Biochemist: The target is a BsuPI domain-containing intracellular proteinase inhibitor protein from Bacillaceae, possibly just one domain of it, and the binder is a nanobody.

Target sequence: MKKTLLFLCIILLSACTNKTDEGKEVTAPMEKTNQVLLKASAEGSADQAVLKLIIQNDTDIKKTFSFQTGQTYELTVLDSEGKEMYKYSKGKMFTQALREIALEPGEKKVYQEVWGYDKKVSPGEYKVIAVFLGKEKGGETLTAKGTLEIPES

Starting nanobody: QVQLVESGGGLVQAGGSLKVSCAASGRDFDIYQMAWFRQAPGKEREFVSGIGVSGSTEYADSVKGRFTISRDNTKNTVSLQMDSLKPEDTAVYYCAALVVGLGRISNAGVINYWGQGTQVTVSS

Backbone model:
């Protein structure tokens, strides 16, 4: 009796049909249920890129993040040589105010920015760096790296 | 999520050479600007040298021409070769990391991660 375990590391039937074997496969992520996860993603077009920062509290406890300014995150795009092509905060002013953001257990927040290319950008692969500027007490800022593909115009 | 561990400190005679190294653990080393700072007894921590994600380098005037910073992204290391050492170079040397885009690596106030430091002592 072959199970359809190929698609969840043990599901035989085409891994893409259904990855709902969470009960078995996801028990391994017990060490990950105690993390706040940060992801960066991007979708590029000929004249703009949509950049996302996704933060998720994958723990069983409420997480509270403190900020020193009105800036919640930074998003930076680099070319293949490490040149800064975009920075979210460039040319912006932020308040100097203490504030907090809380994430309940399982809560996810998505932040999105649109980069309209003011000048020509070459088609190709770019790095997207996301930083969530809030800190837990005694903690560090969270960072993530993503990829942006800019198509030919 | 980067931890920094310095090594290679020690005692050296004036005019001698020493290499300190910093091993970075964690993901995405290639998005961090890296630097060395130092702190002599009774003084503030000061910038020594930095190296960007593109490999561009920066040096404090007091060490320019004598110190060489380098990085190896395959080994997740940054190194500082220190030549022509002077007693004034005696300090604890700290490795520092700053995500690209968050400011200048020479500004201690914006550094994301610090190492524990390694002692360099230059006897006259």
């Amino acid at each position: 009796m072959k199970k359809t375990l190929l698609f969840l590391c043990i599901i035989l039937l085409s891994a893409c049909t259904n990855k709902t074997d969470e009960g078995k496969e996801v028990t391994a992520p017990m060490e990950k249920t105690n993390q706040v996860l940060l992801k960066a993603s991007a979708e590029g077009s000929a004249d703009q890129a949509v950049l996302k920062l996704i933060i998720q509290n994958d723990t069983d406890i409420k997480k509270t993040f403190s900020f020193q300014t009105g800036q919640t995150y930074e998003l930076t795009v680099l070319d293949s040589e490490g040149k800064e092509m975009y920075k979210y905060s460039k040319g912006k002013m932020f308040t100097q105010a203490l504030r907090e953001i809380a994430l309940e257990p399982g809560e996810k927040k998505v932040y999105q920015e649109v980069w309209g290319y003011d000048k020509k950008v070459s088609p190709g692969e770019y790095k997207v760096i996301a930083v969530f500027l809030g800190k837990e007490k005694g903690g560090e800022t969270l960072t993530a790296k993503g990829t942006l593909e800019i198509p030919e115009s | 999520q980067v931890q920094l561990v310095e090594s290679g400190g020690g005692l050296v005679q004036a005019g001698g050479s020493l290499k300190v190294s910093c091993a970075a653990s964690g993901r995405d080393f290639d998005i961090y600007q890296m630097a060395w700072f130092r702190q002599a007894p009774g003084k503030e921590r000061e910038f020594v040298s930095g190296i960007g994600v593109s490999g561009s380098t920066e040096y404090a005037d007091s060490v320019k021409g004598r110190f060489t910073i380098s990085r190896d992204n395959t080994k997740n290391t940054v190194s500082l070769q220190m030549d022509s050492l002077k007693p004034e170079d005696t300090a604890v040397y700290y490795c520092a990391a700053l995500v690209v885009g968050l400011g200048r690596i020479s500004n201690a106030g914006v550094i994301n991660y610090w190492g524990q430091g390694t002692q360099v002592t230059v006897s006259s």

Where is the site?

Structural biologist: On a set of strands and nearby loops. All structures and outcomes here are a model's predictions, with no experiment behind them. Numbering sequentially along each chain, the target offers hydrophobic L78, I129 and V131 among charged residues such as E74, K127, E140 and K145. The nanobody meets the hydrophobic patch with I31 in CDR1 and V99, V100 and L102 in CDR3, while its D28 and D30 form salt bridges to target lysines. Each candidate is built on the best design so far, the parent.

Biochemist: What does Y113D in CDR3 do?

Structural biologist: It makes binding less likely, by the model. Y113 rests against the target's E140 and hydrogen-bonds to the T141 backbone, whereas the shorter aspartate holds no lasting contact and may be repelled by E140. Elsewhere, binder Q1 gains packing with E140, but I31 loses its contact with target K145, and V99 with V131.

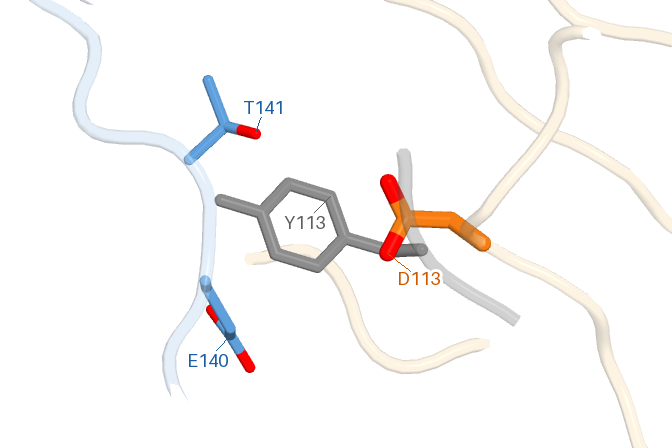
Y113D beside target E140 and T141, with the old side chain gray, the new one orange and target residues blue. In every panel, a dashed line is a polar contact in that particular model; the text goes by what most predictions agree on, which may be fewer bonds.

Biochemist: And G101N, in the same loop?

Structural biologist: This candidate is also predicted to be less likely to bind. The backbone of G101 hydrogen-bonds to the target's K87, and with asparagine the model cannot place the nanobody reliably. The loop may need glycine's small size or backbone freedom.

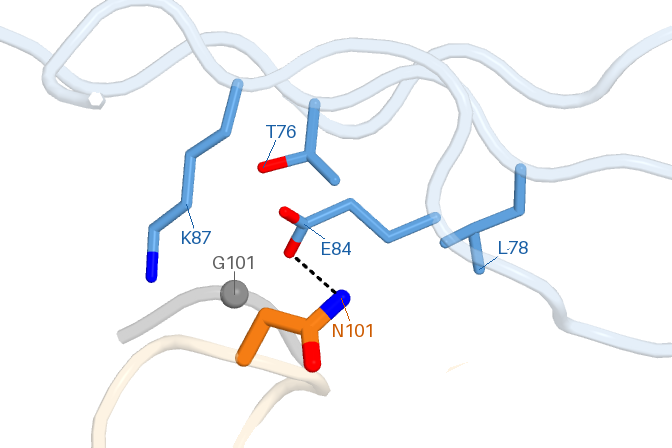
G101N with target T76, L78, E84 and K87.

Biochemist: What about S54G in CDR2?

Structural biologist: The model finds it more likely to bind, so it becomes the parent. Serine only grazes the target's E81, and glycine brushes E81 and G82. Such faint contacts don't explain the gain.

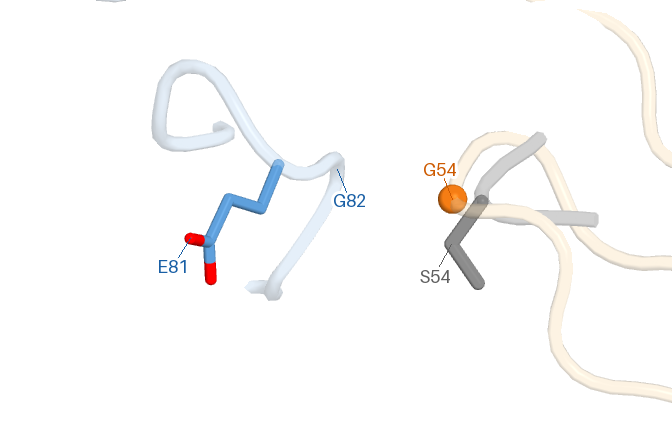
S54G beside target E81 and G82.

Biochemist: How do V99L and G101D fare together in CDR3?

Structural biologist: Predicted binding becomes far less likely. In the parent, V99 lies against target T143 and G101 bonds to K87, but this candidate has no dependable placement. Both changes add bulk, and one adds charge, though I can't apportion the blame.

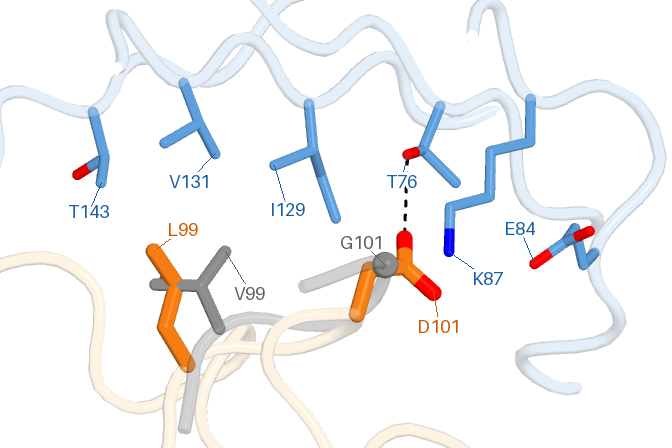
V99L and G101D with target residues including K87, V131 and T143.

Biochemist: What about an uncharged change, G101L, alone?

Structural biologist: It is far less likely to bind, by the model. Where glycine offers its backbone to target K87, leucine leaves the binding arrangement uncertain. Polar and hydrophobic replacements both do worse, which suggests that having a side chain here is itself the difficulty.

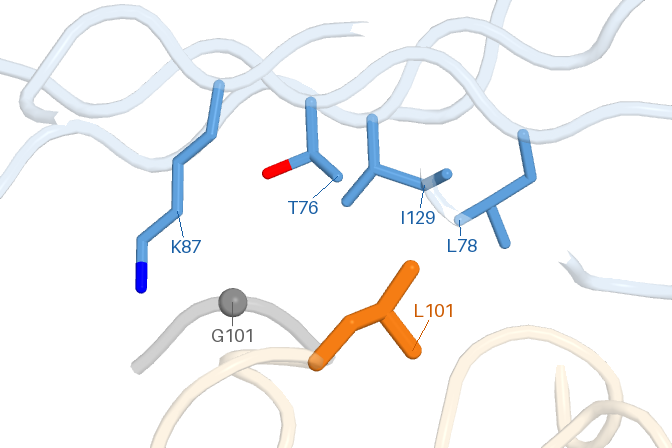
G101L laid onto the parent's pose, with target T76, L78, K87 and I129.

Biochemist: Suppose D30Q in CDR1 comes with Y113E in CDR3.

Structural biologist: The modelled chance of binding drops sharply, and no clear pose emerges. Glutamine removes the charge behind D30's salt bridges to target K127 and K145. Glutamate replaces a tyrosine that, in this parent, both packs against and hydrogen-bonds to the target's acidic E140. Either change could be responsible.

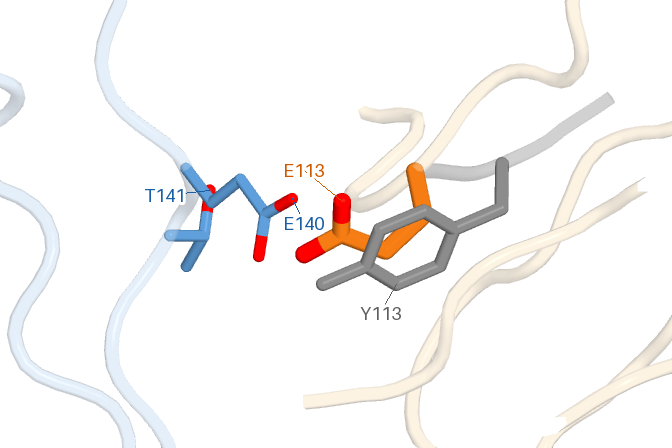
Y113E beside target E140 and T141.

Biochemist: What happens with V99F?

Structural biologist: The candidate comes out much less likely to bind. Valine sits against target T143, while the phenylalanine version cannot be positioned with confidence. A large ring may not fit so close to the strand.

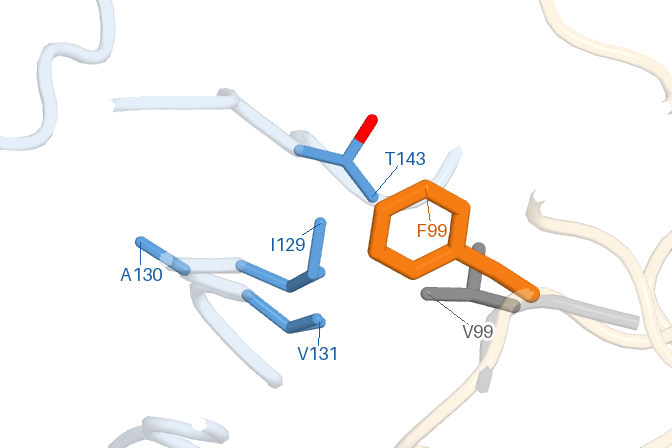
V99F with target I129, A130, V131 and T143.

Biochemist: And V99T with L102I?

Structural biologist: Binding is again far less likely in the prediction, with the pose unresolved. Threonine puts a hydroxyl where V99 meets target T143, and isoleucine shifts the branch point of L102, which lies against target E74 and V131. Sizes hardly change, so polarity or shape may matter, but the effects aren't separated.

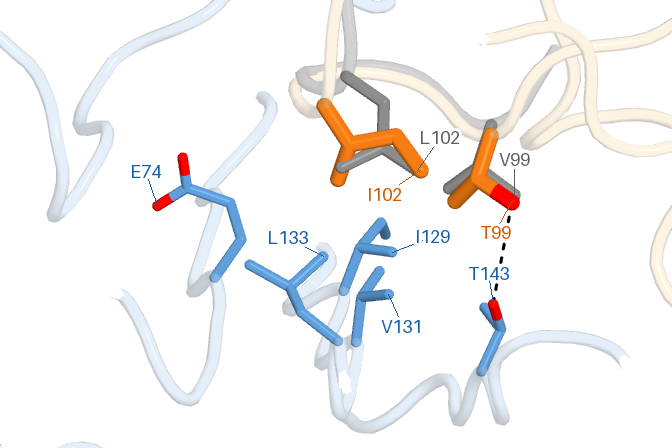
V99T and L102I with target residues including E74, V131 and T143.

Biochemist: In CDR1, what does I31E do?

Structural biologist: It leaves the nanobody far less likely to bind, by the model. I31 nestles against target I129 and K145. Glutamate might seem a partner for that lysine, but no trustworthy pose results. Probably the position needs nonpolar contact, which a lysine's hydrocarbon stem can also supply.

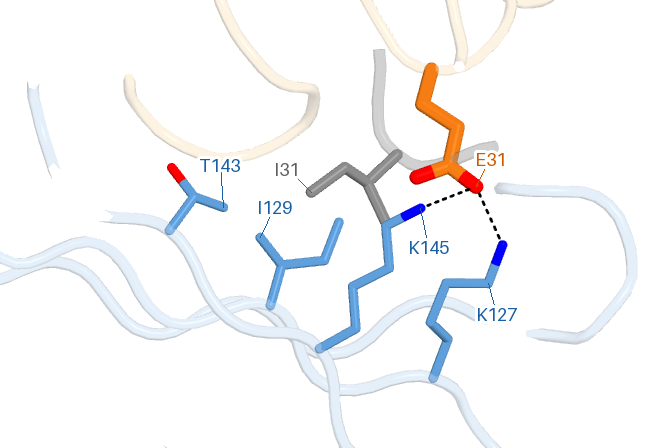
I31E with target K127, I129, T143 and K145.

Biochemist: How about I31Y?

Structural biologist: That too is predicted to be much less likely to bind. Isoleucine's packing with target I129 and K145 gives way to an uncertain placement. Tyrosine's bulk or its hydroxyl could be the cause.

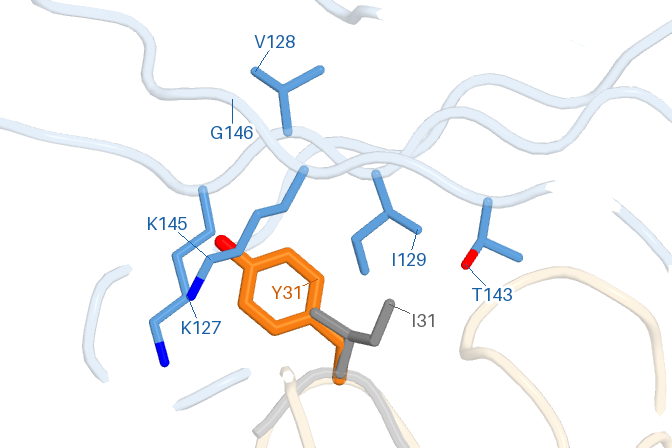
I31Y with target residues including K127, I129 and K145.

Biochemist: What of V53T in CDR2 with V100A in CDR3?

Structural biologist: This pair is more likely to bind, by the model, and joins S54G in the parent. V53 leans on target G82, whereas threonine, similar in shape but polar, hydrogen-bonds to the G82 backbone and packs against L78. V100 touches target L78 and I129, and the smaller alanine keeps only L78. The hydrogen bond may help, but neither change appears alone.

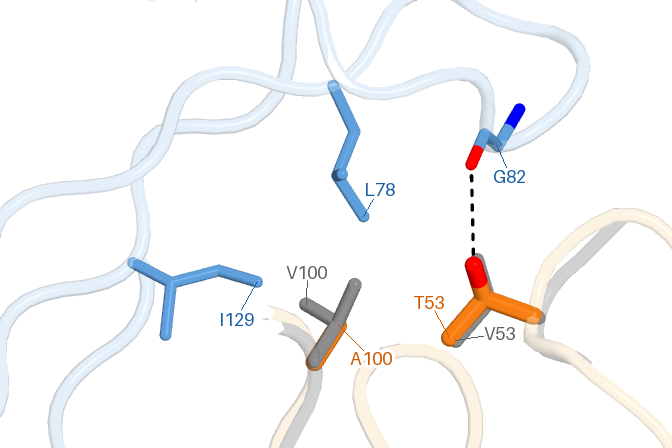
V53T and V100A with target L78, G82 and I129, the old binder laid onto the new pose.

Biochemist: On that parent, what does I31F give?

Structural biologist: A far lower predicted chance of binding, and no settled pose. Phenylalanine lacks tyrosine's hydroxyl, so hydrophobicity alone seems insufficient. I infer that the space by target I129 and K145 suits a compact aliphatic side chain.

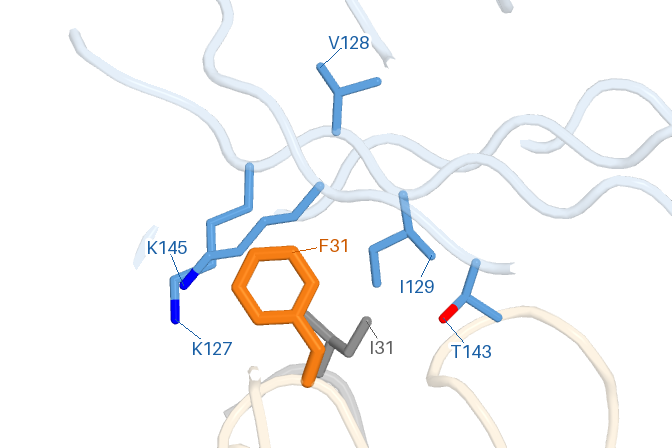
I31F with target residues including I129, T143 and K145.

Biochemist: And G54R?

Structural biologist: The model makes it much less likely to bind. Glycine skims target E81 and G82, and with arginine the nanobody finds no convincing position. Although that target loop carries acidic residues, it may not accommodate a long, positive side chain.

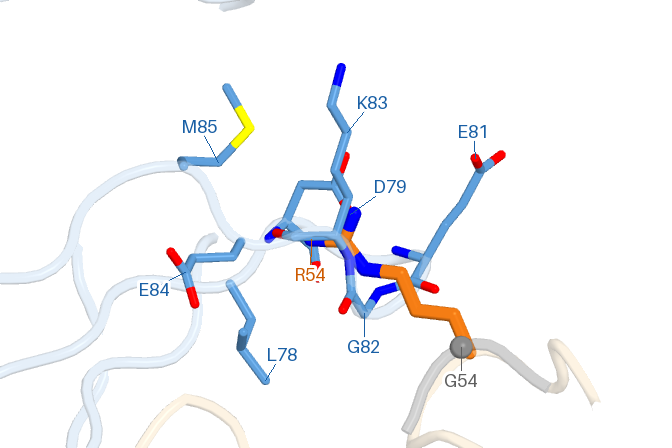
G54R laid onto the parent's pose, with target residues including E81, G82, K83 and E84.

Biochemist: Next door, what does T53E do?

Structural biologist: Binding becomes far less likely, by the model. Glutamate still touches target L78 but loses threonine's hydrogen bond to the G82 backbone. Binder A100 also comes off L78, although G101 regains a backbone bond to target K87 that this parent lacks. The lost contacts, and a charge beside a leucine, are plausible costs.

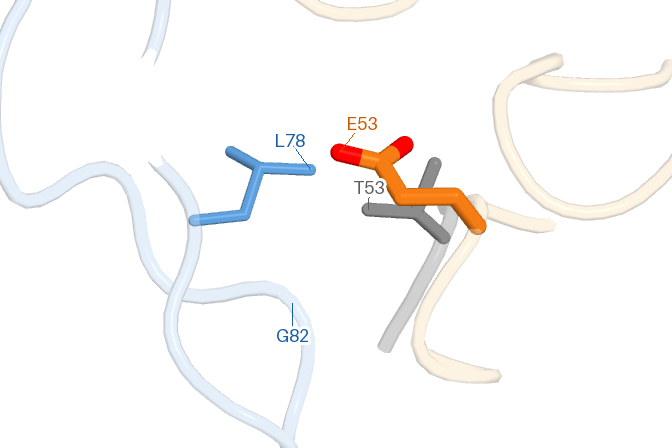
T53E beside target L78 and G82.

Biochemist: How does G54D fare?

Structural biologist: It is far more likely to bind in the prediction, and becomes the parent. Aspartate packs against target G82, which glycine only brushes. Binder T53 gains packing with G82 and D30 with target K127, while D28 loses its salt bridge to K145 and Y113 its packing with E140. CDR2 may be seated more snugly. D54 forms no salt bridge, so the contacts don't establish a role for its charge.

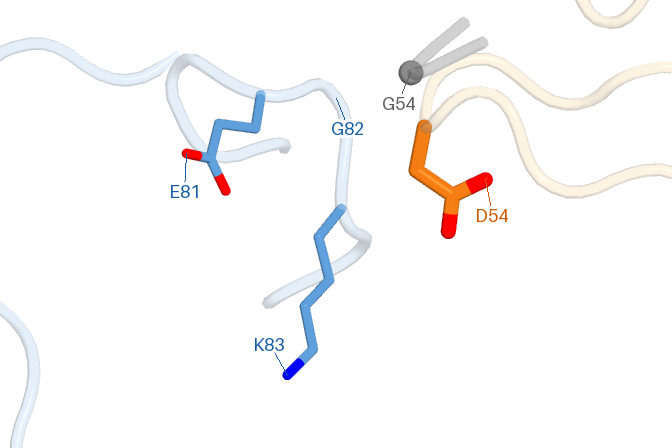
G54D beside target E81, G82 and K83.

Biochemist: And D54L?

Structural biologist: The modelled likelihood of binding falls steeply. Aspartate rests on target G82, but leucine yields no reliable pose. Taken with arginine, this suggests the position disfavors larger side chains, and leucine's lack of polarity may add to that.

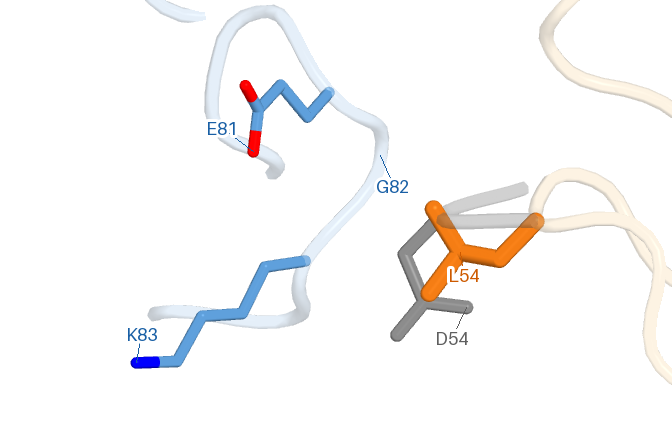
D54L beside target E81, G82 and K83.

Biochemist: Which design is best overall?

Structural biologist: The one carrying V53T, S54D and V100A, with position 54 reached by way of glycine. By the model, it is far more likely to bind than the start, and its interface is confidently predicted.

Its sequence: QVQLVESGGGLVQAGGSLKVSCAASGRDFDIYQMAWFRQAPGKEREFVSGIGTDGSTEYADSVKGRFTISRDNTKNTVSLQMDSLKPEDTAVYYCAALVAGLGRISNAGVINYWGQGTQVTVSS

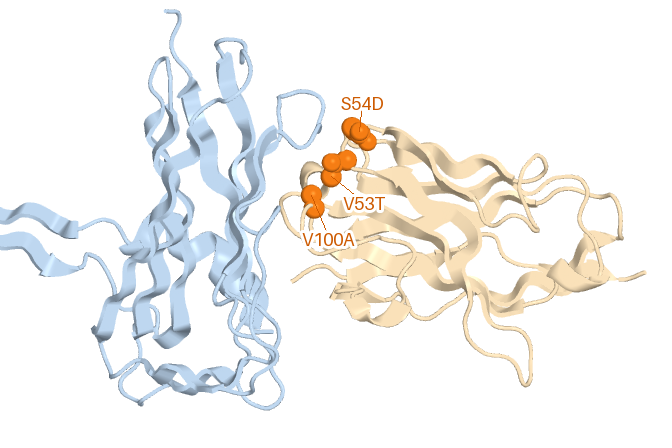
The whole final complex, with the target pale blue, the binder pale orange and the side chains that differ from the start as orange spheres.

Biochemist: So what does this target want from a binder?

Structural biologist: The predictions favor compact aliphatic side chains over the strands, with polar contacts around them. In CDR1, that means an acidic D30 paired with target K127 and K145, D28 against K145, and I31 against I129 and K145. In CDR2, they favor short polar residues at the target's G82, with T53 bonding to its backbone and D54 packing alongside. In CDR3, they keep V99 on target T143, a small A100 on L78, L102 on E74 and V131, and Y113 hydrogen-bonded to E140. Glycine is preferred at binder position 101, even though its bond to K87 is absent from the best design. The evidence for D30 and L102, and for introducing T53 and A100, comes from paired changes, and D28 is never varied.

On the binder, the predictions argue against aromatic rings at 31 or 99, acids at 31, 53 or 113, arginine or leucine at 54, and added side chains at 101.